Student: Which surface of the target does this binder cover?

Tutor: The target is a HicB family antitoxin from Phascolarctobacterium succinatutens. The covered surface runs from polar strands, past a proline-glycine loop, to a helix bearing leucine, methionine and glutamate side chains, with tyrosines nearby. All structures and binding effects we discuss are computed, not measured in a laboratory.

Student: Here is the target sequence: MIKTIRRRKERIMSKKYFYPVIFEPEEVGVSVYVPDIPGCNTQGDSLEEALEMVQEVIGLMLEGKKPEEYPQASKPNEINLEGSQFVMMVAFDKLAYDKKYNAKAVKKTLSIPAWLNNLAIDNDINFSNLLQRALINELGLNAR

And the starting minibinder, of 73 residues: SNLSDEEKYEKYYKKYEEVRDKFVNKGESSEQAIKNLQELMEEAQEDMGVGKEEHRKLRILFRLLIRLIKANQ

Backbone model:
């Protein structure tokens, strides 16, 4: 029997990570926590603010971890709720988080052939701009 | 631990102050401050539980520290 190996063409990294989030209305505001992410809790003065804060706190608690290290998400029906709590699946948008909170420029030291460098300079090429556009395109980040 | 809820609050409030002070006053990097805050938030949740009023008071402080660190990153 001949086993056919099919390679799936991966052009983009996954940028969204779905977690069940427990919301608890309070006398003032809404408390939230993410049971699958240890220590991941916050609150907002409204549900809208709590949803914004959920992105920030998930991003903070996952900071320094590789995507392979992210906790596995539970299913919503596996979550035991108490009192006035409710659960919602929240998409953590890692790309949006990084754009908002990790936007500082970094320097990269690169080498290119001198003939190419000279030609690029003679044509007023902005190396930083070109590199950024090329990276965005290569990573598939122009999609909507 | 056999600490009361209020004693646990004071314990983690002091740890919160230490994390903030190292970052604000002692030149600790944002990366290290984030790691310290992650550890504090994990420890407080495990020790106190999210349903405790004393933990809710700490969450307000943690939110402020998250915002402070992120504003300087």
């Amino acid at each position: 029997m001949i086993k056919t190996i099919r390679r799936r063409k991966e052009r983009i990294m996954s940028k969204k990570y779905f977690y069940p989030v427990i919301f608890e209305p309070e006398e003032v505001g809404v408390s939230v926590y993410v049971p699958d992410i240890p220590g991941c809790n916050t609150q907002g003065d409204s549900l809208e603010e709590a949803l914004e804060m959920v992105q920030e706190v998930i991003g903070l608690m996952l900071e320094g971890k590789k995507p392979e290290e992210y906790p596995q998400a539970s299913k919503p029906n596996e979550i035991n709720l108490e009192g006035s709590q409710f659960v919602m699946m929240v998409a953590f948008d890692k790309l949006a988080y990084d754009k908002k909170y990790n936007a500082k420029a970094v320097k990269k030291t690169l080498s290119i052939p001198a003939w190419l460098n000279n030609l690029a300079i003679d044509n007023d090429i902005n190396f930083s701009n070109l590199l950024q556009r090329a990276l965005i395109n290569e990573l598939g980040l122009n999609a909507r | 631990s056999n600490l009361s809820d209020e004693e646990k609050y004071e314990k983690y409030y002091k740890k919160y102050e230490e994390v903030r002070d190292k970052f604000v006053n002692k030149g600790e990097s944002s990366e290290q401050a984030i790691k310290n805050l992650q550890e504090l938030m994990e420890e407080a949740q495990e020790d106190m539980g999210v349903g405790k009023e004393e933990h809710r008071k700490l969450r307000i402080l943690f939110r402020l520290l998250i915002r402070l660190i992120k504003a300087n990153q």

Each mutant is made from the best binder so far, the template. What happens with leucine 37 to lysine? That leucine, in the binder's second helix, rests against target Leu60.

Tutor: Predicted affinity is much lower, and no reliable bound arrangement emerges. A charged side chain probably sits poorly beside that hydrophobic target residue.

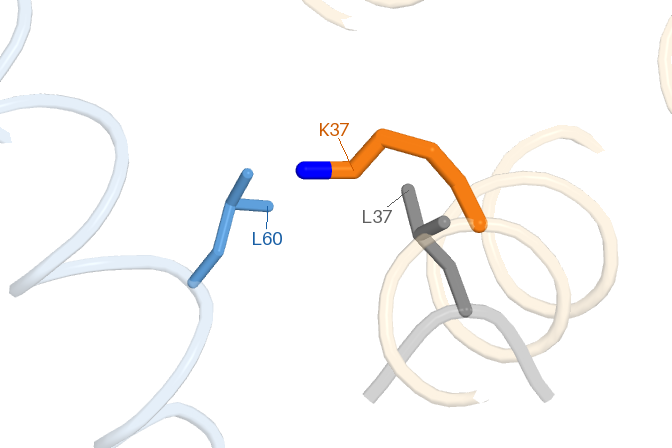
Leucine 37 to lysine beside target Leu60, with the old side chain gray, the new one orange and the target blue. Throughout, dashed lines are the polar contacts of just the one model drawn; a bond that most other predictions lack is treated as absent in the text.

Student: And glutamine 38 to tryptophan? The glutamine hydrogen-bonds to the target backbone at Leu60 and Glu63, and touches Met61.

Tutor: This mutant has far lower predicted affinity and cannot be placed with confidence. The bulky ring may be unable to fit where the amide meets the backbone.

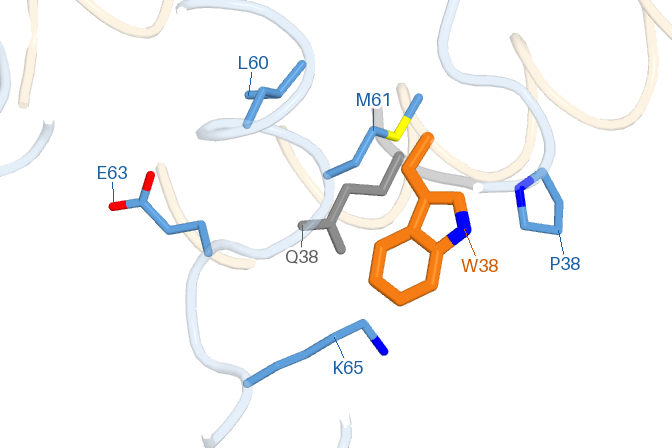
Glutamine 38 to tryptophan, near target Leu60, Met61 and Glu63.

Student: What about glutamine 38 to leucine, with histidine 55 to aspartate? The histidine, in the third helix, only grazes target Asn41.

Tutor: Predicted affinity is lower. Binder Leu38 touches target Leu60 and Met61 without the backbone hydrogen bonds, binder Ile34 and Leu37 lose their contacts, and the aspartate has no steady partner. The missing amide is a plausible cause, though either edit could contribute.

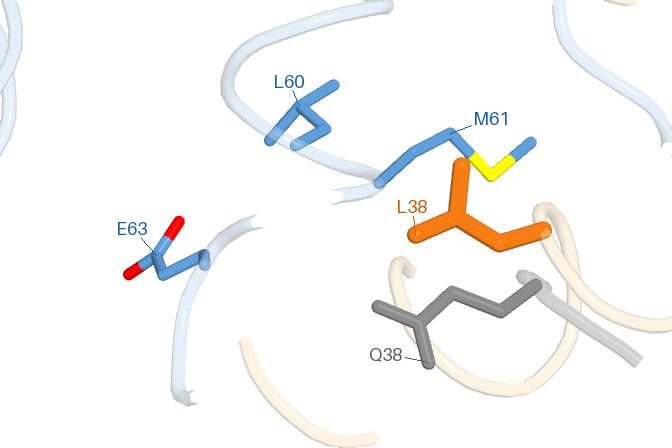
Glutamine 38 to leucine, with target Leu60, Met61 and Glu63.

Student: Binder Met41, in the second helix, lies against target Leu60 and Met61. How does methionine 41 to threonine fare?

Tutor: It comes out much lower in predicted affinity. Threonine touches target Gly39 and Met61 but misses Leu60, as binder Ile34 now does. A short, polar side chain probably fills this space poorly.

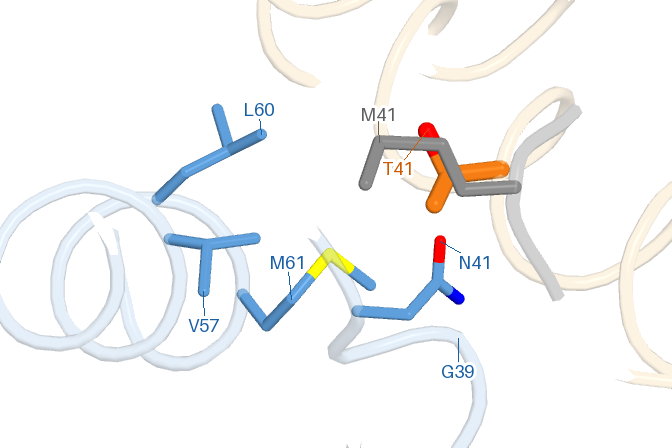
Methionine 41 to threonine, among target Gly39, Leu60 and Met61.

Student: Suppose we combine leucine 37 to proline with glutamate 42 to histidine. The leucine touches target Leu60, and the glutamate touches target Pro38 and Met61.

Tutor: Predicted affinity is far lower, with no dependable complex to inspect. Proline probably disrupts the second helix, but its effect cannot be separated from the histidine's.

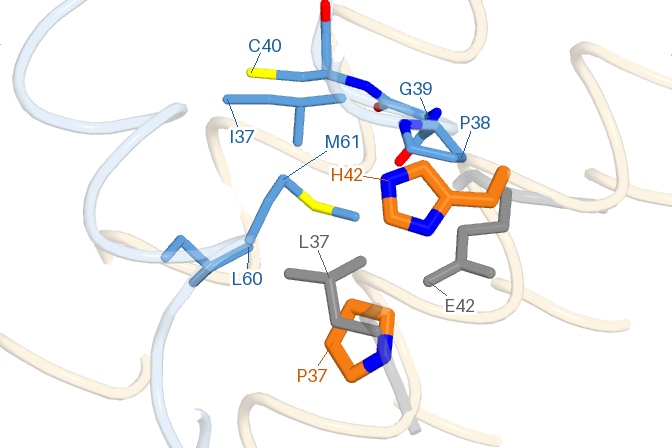
Leucine 37 to proline and glutamate 42 to histidine, laid onto the template's pose near target Pro38, Leu60 and Met61.

Student: And histidine 55 to phenylalanine with arginine 63 to leucine? The histidine brushes target Asn41, while the arginine bonds to the backbone of target Gln43 and touches Met53.

Tutor: The pair gives much lower predicted affinity. The binder's placement is uncertain, so contacts cannot tell us why, or which edit matters.

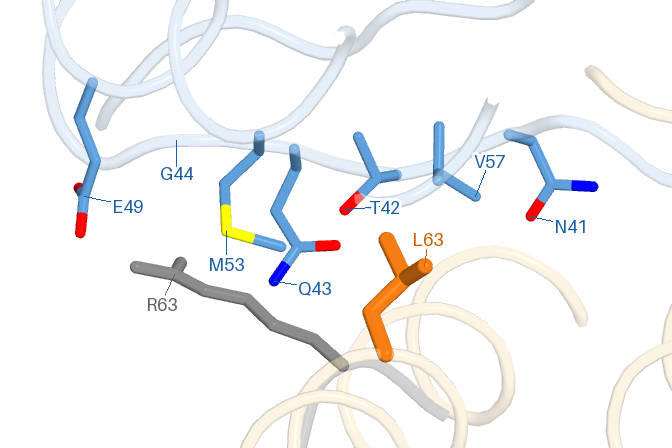
Arginine 63 to leucine, laid onto the template's pose near target Gln43 and Met53.

Student: In the third helix, binder Arg59 bonds to target Ser31 and lies across Asn41, Thr42 and Gln43. Binder Arg67 forms a salt bridge with target Glu56. What of arginine 59 to phenylalanine with arginine 67 to glutamate?

Tutor: Far lower affinity is predicted, and no trustworthy pose results. The new glutamate may repel target Glu56, and phenylalanine cannot hydrogen-bond to the polar strands. Either could be responsible.

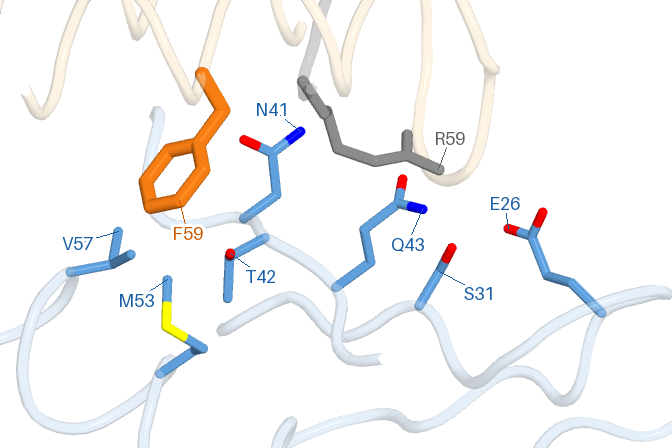
Arginine 59 to phenylalanine, with target Ser31, Asn41, Thr42 and Gln43.

Student: How about glutamate 42 to isoleucine with arginine 63 to methionine? The glutamate sits on target Pro38 and Met61, the arginine on target Gln43 and Met53.

Tutor: Predicted affinity is higher, so this mutant becomes the template. Binder Ile42 covers target Pro38, Gly39 and Met61, while binder Met63 lies against target Met53 and Glu56. Both plausibly suit their nonpolar surroundings better than charged residues do, even though binder Ile34 and Leu37 slip off target Leu60. The credit belongs to the pair.

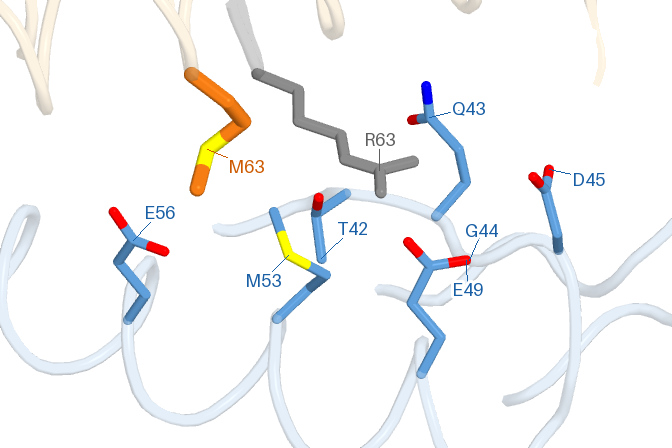
Arginine 63 to methionine, near target Gln43, Met53 and Glu56.

Student: From there, what about isoleucine 34 to lysine with isoleucine 42 to threonine? The former touches target Glu63, the latter that patch around target Pro38.

Tutor: This lowers predicted affinity. The lysine gains a salt bridge to target Glu63, but binder Lys70 loses its own, and the threonine keeps only target Pro38. Exchanging salt bridges may not make up for the reduced packing.

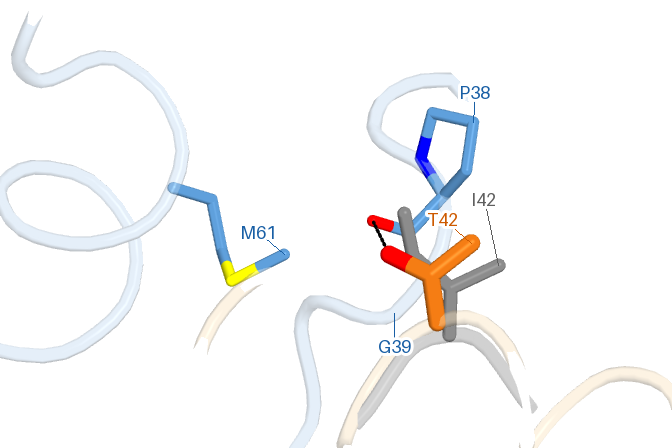
Isoleucine 42 to threonine, with target Pro38, Gly39 and Met61.

Student: And methionine 41 to histidine with alanine 71 to isoleucine? The methionine contacts target Leu60 and Met61, and the alanine has no steady target partner.

Tutor: Predicted affinity is lower than the template's. Histidine keeps those contacts and bonds to the backbone of target Gly39, while the isoleucine stays out of contact. The contacts do not explain the drop, though partly burying a polar ring might.

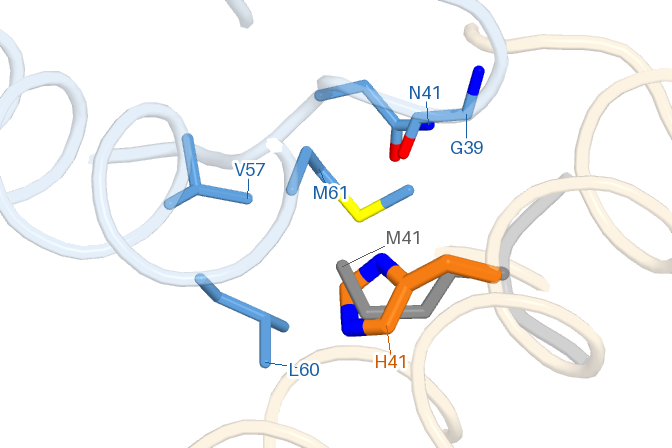
Methionine 41 to histidine, among target Gly39, Leu60 and Met61.

Student: Binder Arg56 pairs with target Glu26 and Asp45 and contacts Gln43, while binder Arg67 meets target Met53 and Glu56. What follows from arginine 56 to lysine with arginine 67 to leucine?

Tutor: Predicted affinity is about the same, and the template stays. Lysine keeps the bridge to target Glu26, and leucine keeps target Met53. The lost salt bridges seem dispensable, or are offset as binder Ile34 and Leu37 return to target Leu60.

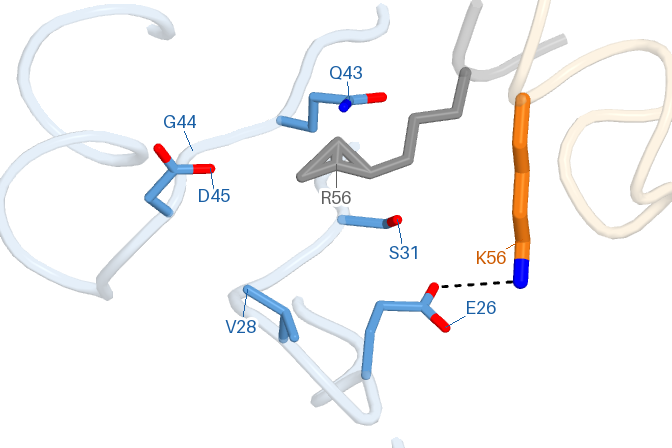
Arginine 56 to lysine, near target Glu26, Gln43 and Asp45.

Student: Consider glutamine 38 to serine with methionine 41 to glutamine. The old residues supply backbone hydrogen bonds and packing, respectively, around target Leu60.

Tutor: Together they give lower predicted affinity. Serine touches target Leu60 and Met61 but makes neither backbone bond. The new glutamine leaves those residues for the target backbone at Gly39 and Asn41, and binder Arg56 loses target Gln43. The new polar bonds apparently cannot replace what is lost.

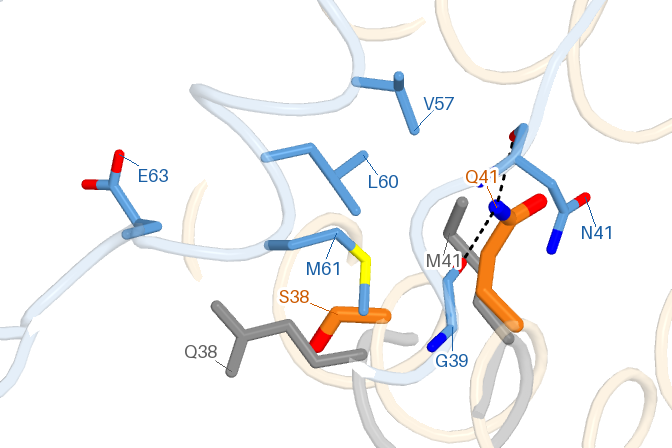
Glutamine 38 to serine and methionine 41 to glutamine, with target Gly39, Asn41, Leu60 and Met61.

Student: What does histidine 55 to tyrosine do alone, given how lightly the histidine touches target Asn41?

Tutor: Predicted affinity is lower. Tyrosine both rests on and hydrogen-bonds to target Asn41, while the backbone of binder Arg56 loses its bond to target Gln43. These contacts offer no clear explanation.

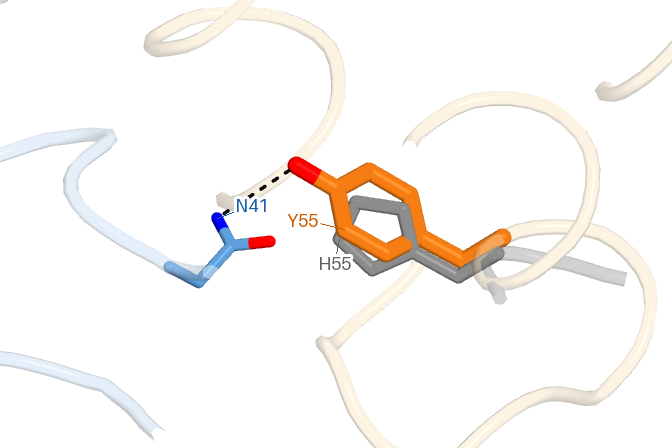
Histidine 55 to tyrosine, beside target Asn41.

Student: Binder Gln45, in the second helix, touches target Gly39 and bonds to its backbone. What about glutamine 45 to leucine?

Tutor: That edit leaves predicted affinity much lower. Leucine still touches the glycine but cannot hydrogen-bond to it, and binder Arg56 and Arg59 lose some strand contacts. The amide probably helps hold the binder in position against this loop.

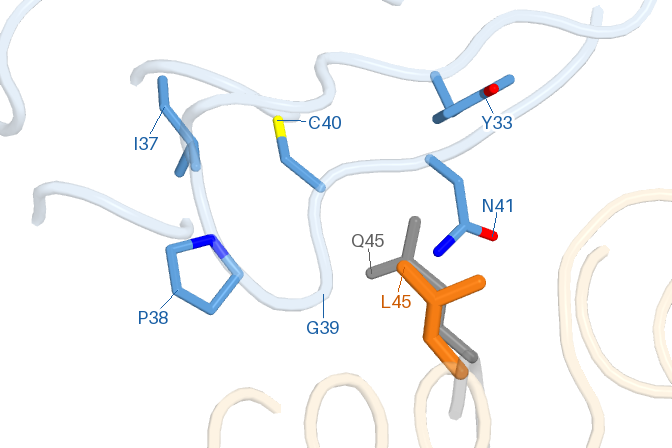
Glutamine 45 to leucine, near target Gly39, Cys40 and Asn41.

Student: And isoleucine 66 to histidine? That isoleucine, in the third helix, leans on target Leu60.

Tutor: Higher affinity is predicted, and the edit joins the template. Histidine keeps target Leu60, hydrogen-bonds to Glu56 and Tyr97, and touches Tyr101. Binder Ile34 and Leu37 also regain target Leu60. A polar ring seems to suit this border between hydrophobic surface and hydrogen-bonding groups.

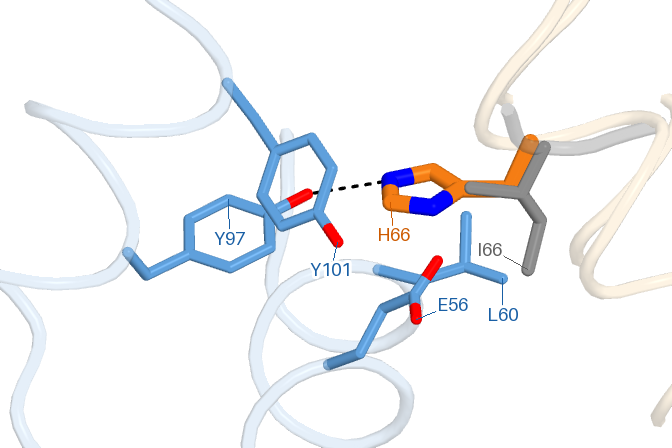
Isoleucine 66 to histidine, among target Glu56, Leu60, Tyr97 and Tyr101.

Student: Binder Val50, in a loop, now just skims target Glu26 and Ser31. How does valine 50 to tyrosine fare?

Tutor: Predicted affinity is essentially unchanged, so valine stays. Tyrosine lies against target Tyr33 and Asn41, but extra contact at this edge appears to add little.

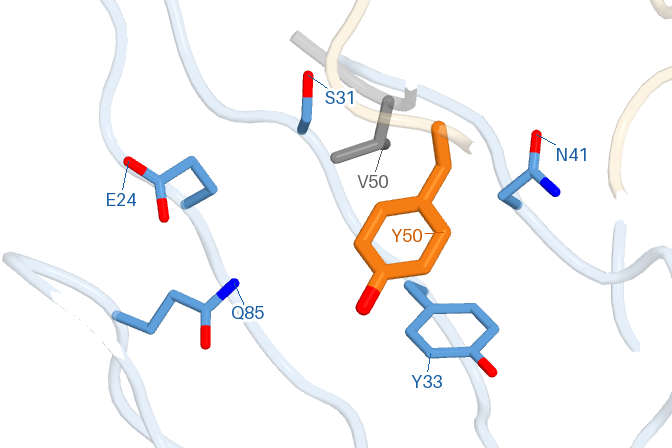
Valine 50 to tyrosine, near target Ser31, Tyr33 and Asn41.

Student: What about arginine 59 to glutamate with glutamine 73 to arginine? The arginine bonds to target Ser31 and Gln43, and the terminal glutamine to target Tyr101 and Lys104.

Tutor: The mutant is about level in predicted affinity and is not carried forward. Glutamate bonds to target Asn41 and Gln43, while the new arginine finds no lasting partner. Hydrogen bonding may matter more than charge at binder position 59, and the terminal contacts look dispensable.

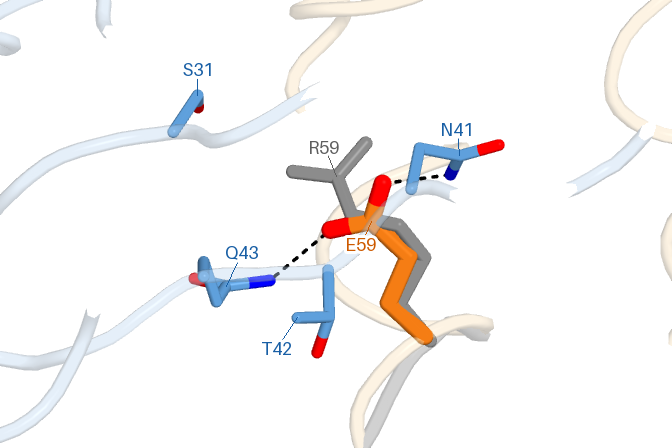
Arginine 59 to glutamate, with target Ser31, Asn41, Thr42 and Gln43.

Student: And histidine 66 to tyrosine, replacing the ring that bonds to target Glu56 and Tyr97?

Tutor: Predicted affinity hardly moves, and histidine stays. Tyrosine touches target Glu56 and Leu60 and bonds to Glu63 and Tyr97, which suggests that either polar ring can serve here.

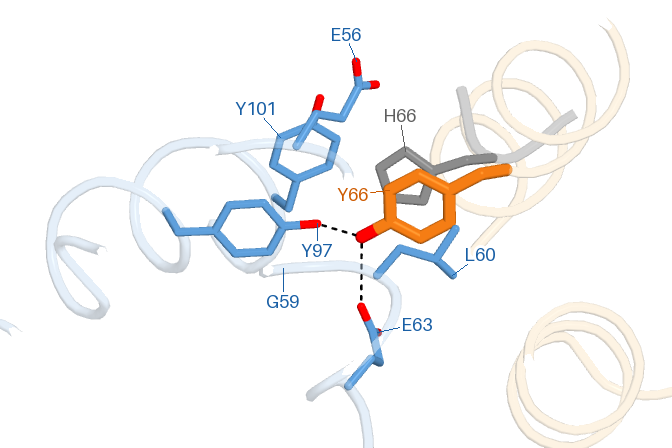
Histidine 66 to tyrosine, among target Glu56, Leu60, Glu63 and Tyr97.

Student: Which design ranks best overall?

Tutor: The one carrying glutamate 42 to isoleucine, arginine 63 to methionine and isoleucine 66 to histidine. Its predicted affinity is much higher than the starting binder's, and its interface is modelled with confidence.

Its sequence is: SNLSDEEKYEKYYKKYEEVRDKFVNKGESSEQAIKNLQELMIEAQEDMGVGKEEHRKLRILFMLLHRLIKANQ

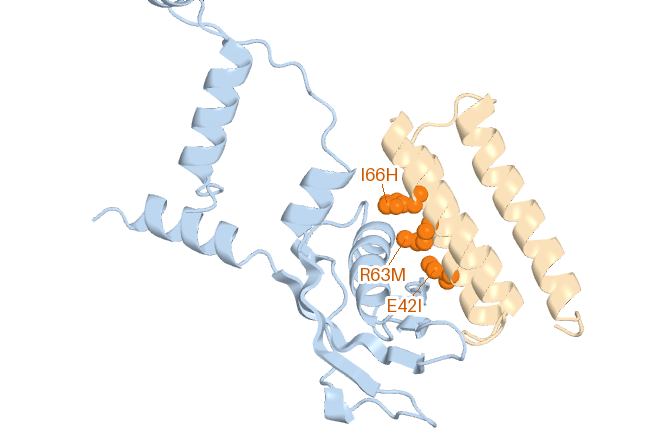
The whole final complex, with the target pale blue, the binder pale orange and the side chains that differ from the start as orange spheres.

Student: So what does this target want from a binder?

Tutor: On the binder's second helix, the predictions favor hydrophobic Leu37, Met41 and Ile42 over the target patch of Pro38, Leu60 and Met61. They also favor glutamines at binder positions 38 and 45, whose amides reach the target backbone.

On the third helix, they favor a hydrogen-bonding ring at position 66, between target Leu60 and Tyr97, and methionine at 63 against target Met53, although binder Met63 and Ile42 are supported mainly as a pair. Binder position 59 appears to want a polar side chain of either charge, while 50, 56, 67 and 73 tolerate some change.

The predictions argue against lysine or proline at binder position 37, polar residues at 41, tyrosine at 55, and giving up either backbone-binding glutamine. An acid at 67, facing target Glu56, is suspect too, though that edit, like the proline, appears only alongside another.